Student: What chemical problem does this site on a bacterial acyl carrier protein pose for an antibody?

Tutor: Acidic and basic side chains sit close together across helices and loops, with few hydrophobic patches. A binder must pair with some charges without crowding their neighbors.

Student: Here is the target: MKGTEREVIRDFIITKIAKNSEHREIADHDDIIEKGMIDSLGIMHLIGYLETTFEMKIGDDEILPENFTSVEAITSFVTQSR

And the starting antibody Fv, with heavy and light chains each numbered sequentially: VH: EVKLEESGGGLVQPGGSMKLSCAASGFDFSKFEMDWVRQSPEKGLEWVAEIEEEPDNYAIHYAESVKGRFTVSRDDSKSSVYLQMNSLRAEDTGIYYCSGASRRYWGQGTLVTVSA VL: QVVLTQSPGIMSASPGEKVTITCSASSSVIVVYWFQQKPGTSPKLWIYSTDNLESGVPARFRGSGSGTSYSLTISRMEAEDAATYYCQQRSDDTVTFGGGTKLEIK

Structure prediction before any mutation:
Amino acid sequence: MKGTEREVIRDFIITKIAKNSEHREIADHDDIIEKGMIDSLGIMHLIGYLETTFEMKIGDDEILPENFTSVEAITSFVTQSR
Amino acid sequence: EVKLEESGGGLVQPGGSMKLSCAASGFDFSKFEMDWVRQSPEKGLEWVAEIEEEPDNYAIHYAESVKGRFTVSRDDSKSSVYLQMNSLRAEDTGIYYCSGASRRYWGQGTLVTVSA
Amino acid sequence: QVVLTQSPGIMSASPGEKVTITCSASSSVIVVYWFQQKPGTSPKLWIYSTDNLESGVPARFRGSGSGTSYSLTISRMEAEDAATYYCQQRSDDTVTFGGGTKLEIK
């Protein structure tokens, strides 16, 4: 399991997506969509960050809710798509 | 308020064994990874071991210097993490910290001295 | 494994001075983390993911860098900033720390 990507993704969500939130501590398996921590605008910001940080391209057909439900889901998506 | 409290340190002879414990409170323990980090004047801070949370099947990782000699474990029902140390060497001497949530939380440490 | 080399090992600064502590990685890493430690206490997370200040960290601190070169900067040294600072990275299945930089007040 790749600890670096997981930590980096978690920290981005904490600082840039949920920044004034009591969610400063996110468990990697928490459903961040259900908890209201990220919305469609937040997902678009996250996609831009992932593409830049991990030098990848994310197609429109890959922007699916199941890829973004948790830090773990996002990490798995990034790891498989690189 | 998050609290981590290590215990079990002391004096031990080379080749001996020792088990450290860390009791946690103030956060949802079972959802987070836990680490052991040690510190000595000679080597500074040195990561020792990590045990991941239950959804990751408690995956375990060790520093190369302790592989085969140390065993990390956790008991989520007791909000506790453990470090079994065997075949201890002088270079294992140091303060052992329990740490969690990607080293965001730290205990105060417990001293382990390996000396003849 | 990635080796982190901190520079300098020890330094002194007068109140109000700008301080820069460096952390060099033997190979490229994505981010580094910084910890502050005062004598007799455990390390505290200080800066996470290169440039984000942990809660309670004074705004005079800044983290920066990329690839193999990272730094912690204090814009104006205060007496309470005297401590040892460690950088840390995670790659593969291991975590490594720099050797530390002891920052003293003149």

How are substitutions judged?

Tutor: Both the structures and the verdicts on stronger, weaker or unchanged binding are computed, not measured. Each round is compared with the current lead. Antibody residues are marked heavy or light; all others are the target's.

Student: We begin with E to D at heavy position 53, I to F at light 30 and R to Y at light 90. What do the originals touch?

Tutor: Heavy E53 forms a salt bridge with R6, light I30 rests against T4 and F54, and light R90 pairs with E7. The variant is predicted to bind far worse. It has no reliable modelled placement, so neither new contacts nor a culprit can be identified.

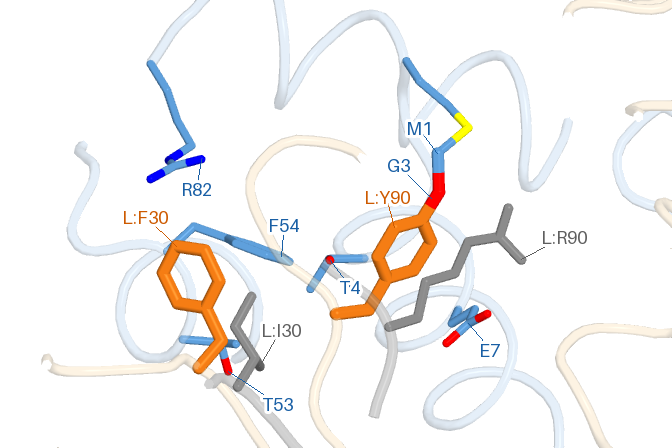
Light R90Y and I30F near T4, E7 and F54, with old side chains gray, new ones orange and target residues blue. Dashes in these pictures mark polar contacts in a single prediction; only those that persist from model to model count as bonds in the text.

Student: What about A to S at heavy position 101?

Tutor: This CDR-H3 alanine makes no consistent contact. Predicted affinity is essentially unchanged. Serine only grazes E25, apparently without a useful partner for its hydroxyl.

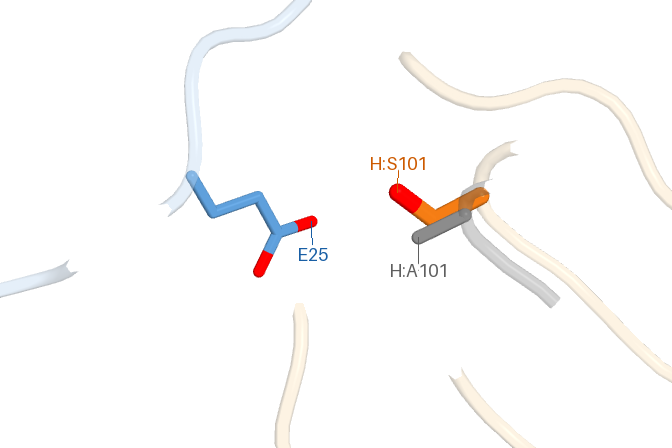
Heavy A101S beside E25.

Student: Suppose we combine S to G at heavy position 102, R to I at heavy 103 and R to Y at light 90.

Tutor: All three originals engage E7, the serine by a hydrogen bond and the arginines by salt bridges; heavy S102 also bonds to R10. The combination scores below the current lead. Glycine scarcely reaches E7, isoleucine has no stable contact, and tyrosine lies against E7 without pairing its charge. Stripping that carboxylate of partners probably hurts, though the heavy chain's salt bridges to R6 also disappear.

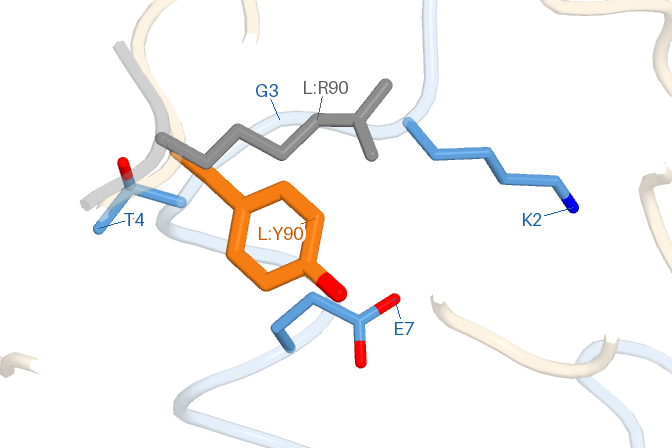
Light R90Y with K2, G3, T4 and E7.

Student: And F to H at heavy position 32, with I to R at light 30 and R to Y at light 90?

Tutor: Heavy F32 covers E25, I26 and A27, light I30 meets T4 and F54, and light R90 bridges to E7. This set is predicted to bind more weakly. Light R30 retains the packing partners, but histidine keeps only A27 and tyrosine gives up the salt bridge. Either loss could be responsible.

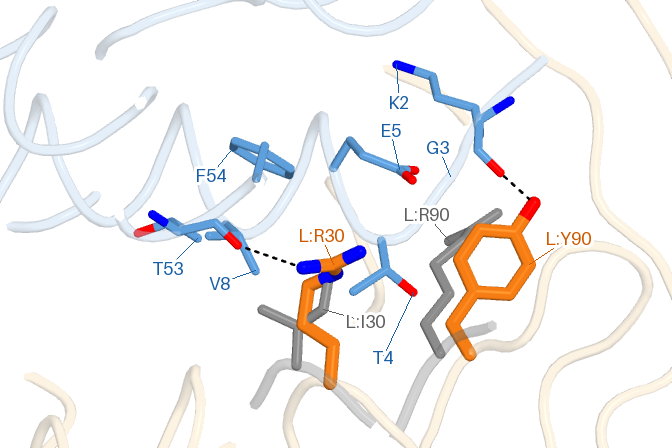
Light I30R and R90Y near G3, T4 and F54.

Student: What does P to T at heavy position 55 do?

Tutor: The proline, in CDR-H2, sits against H29. With threonine, predicted affinity falls. It gains a hydrogen bond to H29, but neighboring heavy D56 loses its own, and contacts shift elsewhere. Proline's rigid ring may be holding the loop in a useful shape.

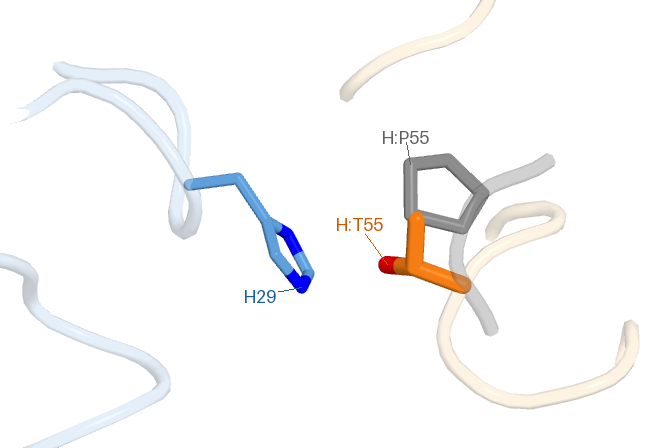
Heavy P55T beside H29.

Student: How about D to E at light position 93?

Tutor: This CDR-L3 aspartate just brushes M1. The variant scores level with the current lead. Glutamate also only brushes M1, so the extra reach seems to find nothing.

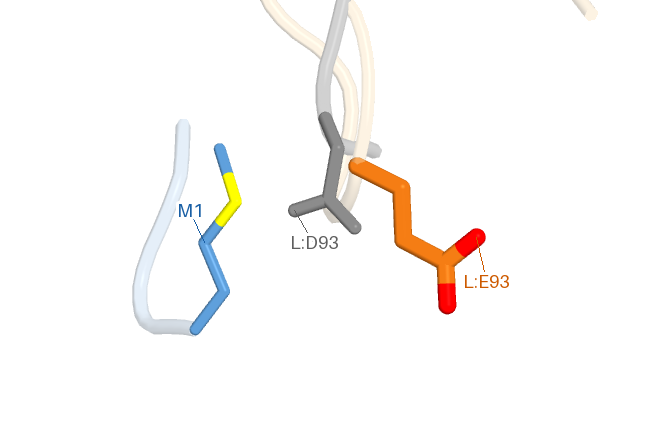
Light D93E near M1.

Student: Next comes S to W at light position 55.

Tutor: The serine, in CDR-L2, has only a glancing contact with R24. The variant is predicted to bind more tightly and becomes the current lead. Tryptophan lies against S21 and E22, although light Y33 loses its hydrogen bond to E7. The broad ring probably covers loop surface that serine cannot reach.

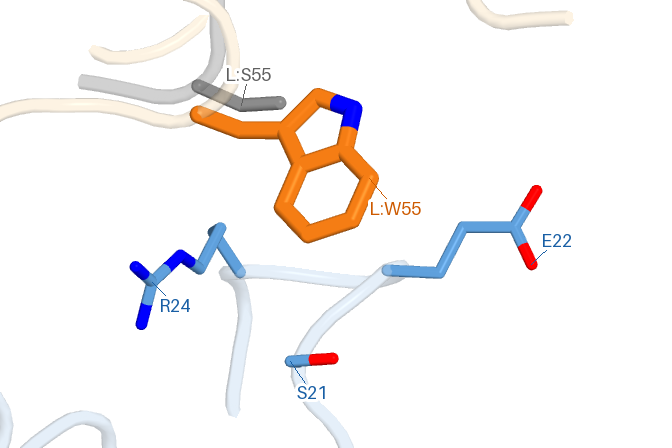
Light S55W with S21, E22 and R24.

Student: Now three light substitutions: I to L at position 30, Y to K at 33 and R to N at 90.

Tutor: Beforehand, light I30 touches T4 and F54, light Y33 hydrogen-bonds to D11, and light R90 bridges to E7 while bonding to K2's backbone and T4. Predicted affinity rises, and all three are carried forward. Leucine contacts T4 and V8, lysine takes over the salt bridge to E7, and asparagine hydrogen-bonds to E7 and the backbones of K2 and T4. Heavy E50 also reaches K2, while light W55 leaves S21. Moving the positive charge may let the target's N-terminus settle closer, but no single substitution can be credited.

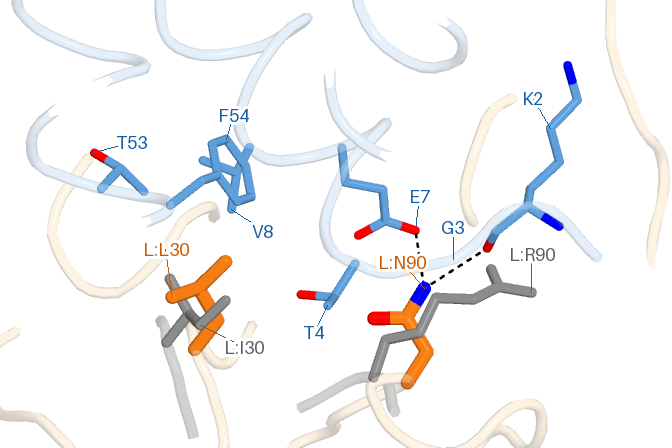
Light R90N and I30L near K2, T4, E7 and V8.

Student: What happens with V to L at light position 95?

Tutor: Valine makes only faint contact with M1. The variant is predicted to bind about as well, so valine stays. Leucine does pack against M1, but contact with a probably mobile chain end may be worth little.

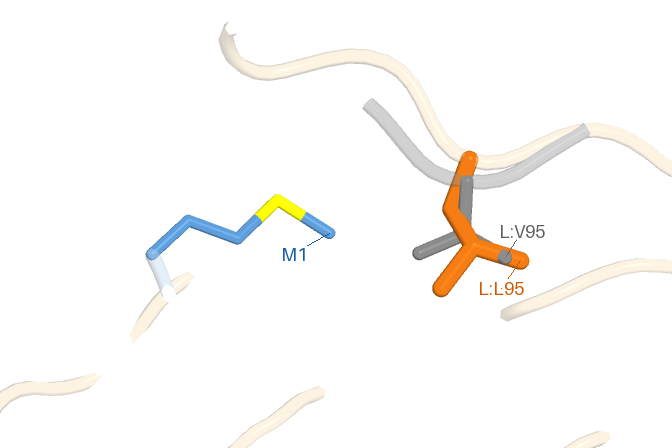
Light V95L beside M1.

Student: And a charge reversal, E to K at heavy position 54?

Tutor: The glutamate has no lasting contact with the target. Predicted affinity holds steady. Lysine finds no partner either, which likely explains the indifference to charge.

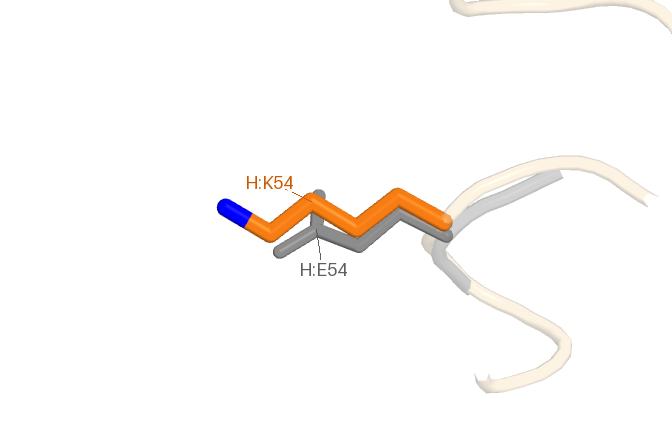
Heavy E54K, with no target residue close enough to draw.

Student: What about N to R at light position 90, restoring the original residue?

Tutor: Asparagine bonds to E7 and the backbones of K2 and T4. The reversion scores far below the current lead. Arginine regains its salt bridge to E7 but loses the K2 bond, and heavy E50 and D56 let go of K2 as well. With light K33 already serving E7, another long cation probably crowds the site and displaces the N-terminus.

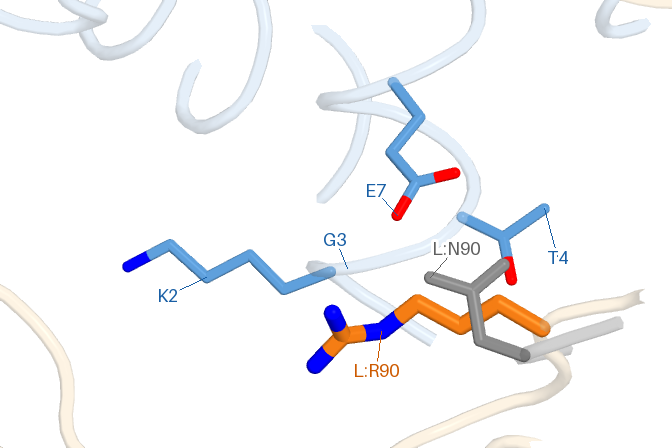
Light N90R with K2, G3, T4 and E7.

Student: Then there is Y to F at light position 48.

Tutor: This framework tyrosine leans on D11 and T15. The two versions are comparable by the score, and tyrosine remains. Phenylalanine keeps the same contacts, suggesting that the hydroxyl is dispensable.

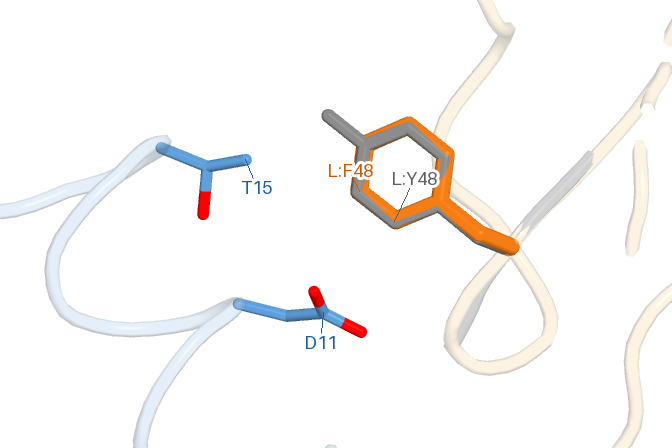
Light Y48F against D11 and T15.

Student: How does N to S at light position 90 fare?

Tutor: Again the starting point is asparagine's bonding to K2, T4 and E7. Serine is predicted to bind worse. Only a backbone hydrogen bond to T4 survives. Small and polar is apparently insufficient; asparagine's amide seems to have the reach and bonding pattern this spot needs.

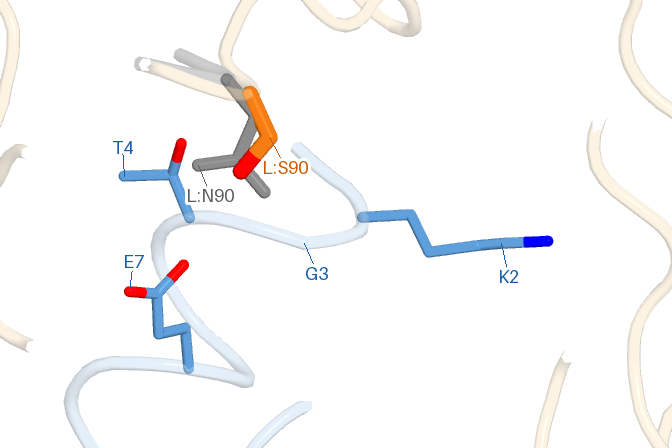
Light N90S with K2, G3, T4 and E7.

Student: Consider S to D at heavy position 102, L to Y at light 30 and Y to H at light 48.

Tutor: Heavy S102 hydrogen-bonds to R10, light L30 touches T4 and V8, and light Y48 rests on D11 and T15. Predicted affinity falls steeply. Aspartate forms a salt bridge with R10 but sits near the like charge of E7. Tyrosine extends to E5, F54 and R82, histidine bonds to D11 but leaves T15, and heavy E50 and E52 lose hold of K2. Repulsion or the larger ring could be dislodging the N-terminus; this round cannot separate the causes.

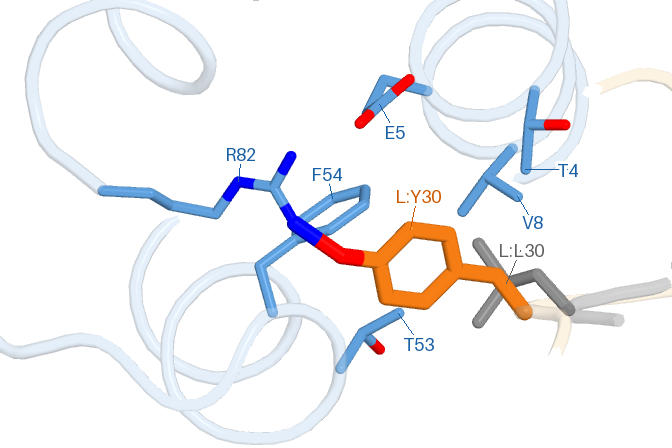
Light L30Y near T4, E5, F54 and R82.

Student: What about V to A at light position 31?

Tutor: This CDR-L1 valine packs against V8. The variant is predicted to bind better and is adopted as the current lead. Alanine only skims T4 and V8, while light L30 shifts from V8 to E5. Less bulk may let the helix seat more comfortably, though the contacts alone do not explain the gain.

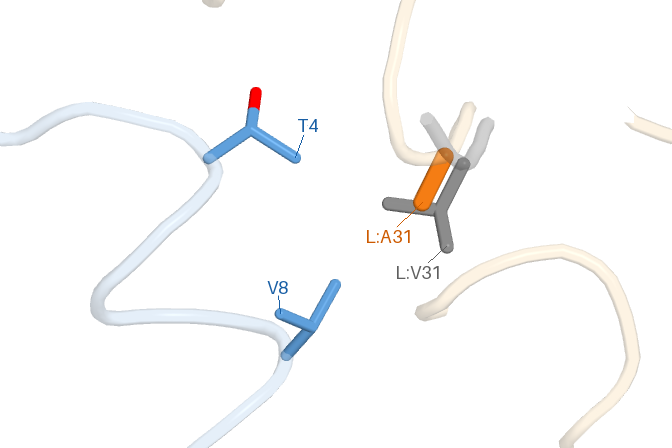
Light V31A near T4 and V8.

Student: And D to S at heavy position 56?

Tutor: Aspartate bridges to K2 and bonds to H29, but lies near negatively charged E72. Predicted binding hardly moves, so aspartate is retained. Serine keeps the H29 hydrogen bond, and losing an attraction and a repulsion together may roughly cancel.

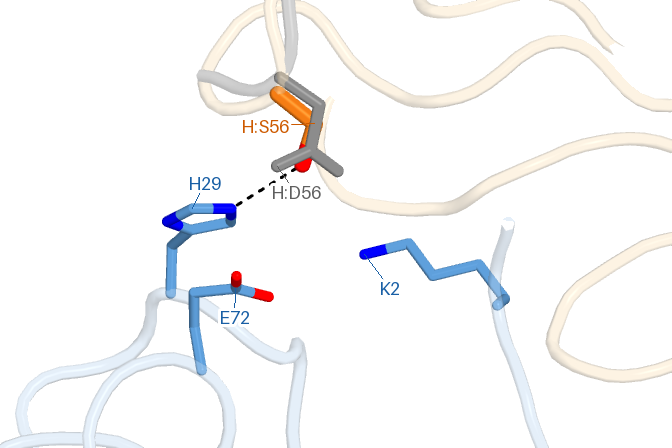
Heavy D56S with K2, H29 and E72.

Student: What of R to K at heavy position 104?

Tutor: In the current lead this arginine makes no persistent contact. The variant scores about the same and is not kept. Lysine forms a salt bridge with E25, but such a pair, if exposed to water, may contribute little.

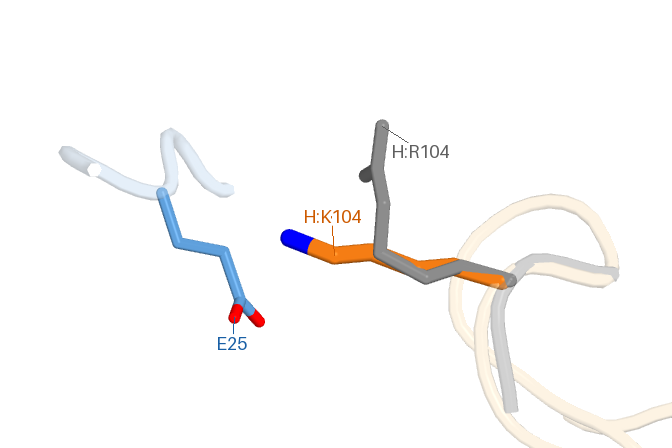
Heavy R104K beside E25.

Student: Which design comes out best overall?

Tutor: The one with light S55W, I30L, Y33K, R90N and V31A, and an unchanged heavy chain. It is predicted to bind far more tightly than the start, with a confidently modelled interface.

Its sequence is: VH: EVKLEESGGGLVQPGGSMKLSCAASGFDFSKFEMDWVRQSPEKGLEWVAEIEEEPDNYAIHYAESVKGRFTVSRDDSKSSVYLQMNSLRAEDTGIYYCSGASRRYWGQGTLVTVSA VL: QVVLTQSPGIMSASPGEKVTITCSASSSVLAVKWFQQKPGTSPKLWIYSTDNLEWGVPARFRGSGSGTSYSLTISRMEAEDAATYYCQQNSDDTVTFGGGTKLEIK

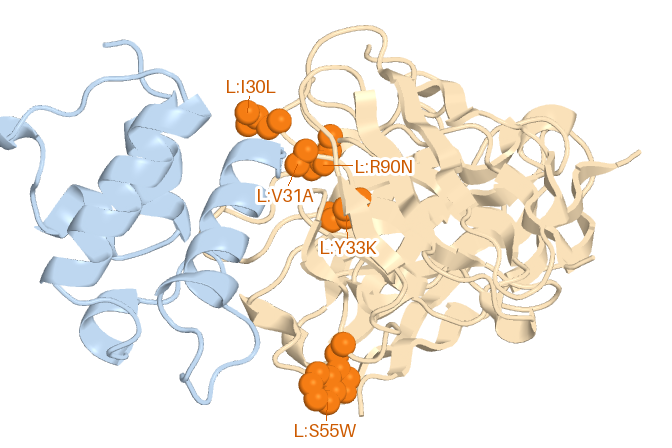
The whole final complex, with the target pale blue, the binder pale orange and side chains differing from the start as orange spheres.

Student: So what does this target want from a binder?

Tutor: The predictions favor surrounding E7 with positive charges at light 33 and heavy 103, and neutral hydrogen-bonding side chains at heavy 102 and light 90. Asparagine at light 90 has the clearest support, and it also secures the backbone at K2 and T4. The acidic heavy E50, E52, E53 and D56 gather around that N-terminus.

For packing, they favor a small residue at light 31, leucine beside it at light 30, and proline at heavy 55 against H29. Aromatic rings at heavy 32 and light 48 cover E25 to A27 and D11 with T15, respectively. Tryptophan at light 55 is favored too, although it has no firm contact in the final model.

They argue against arginine or serine at light 90 alongside light K33 and, less certainly, against removing E7's partners or placing an acid beside it. Extra contacts at the rim, as at light 95 or heavy 104, bring no predicted gain.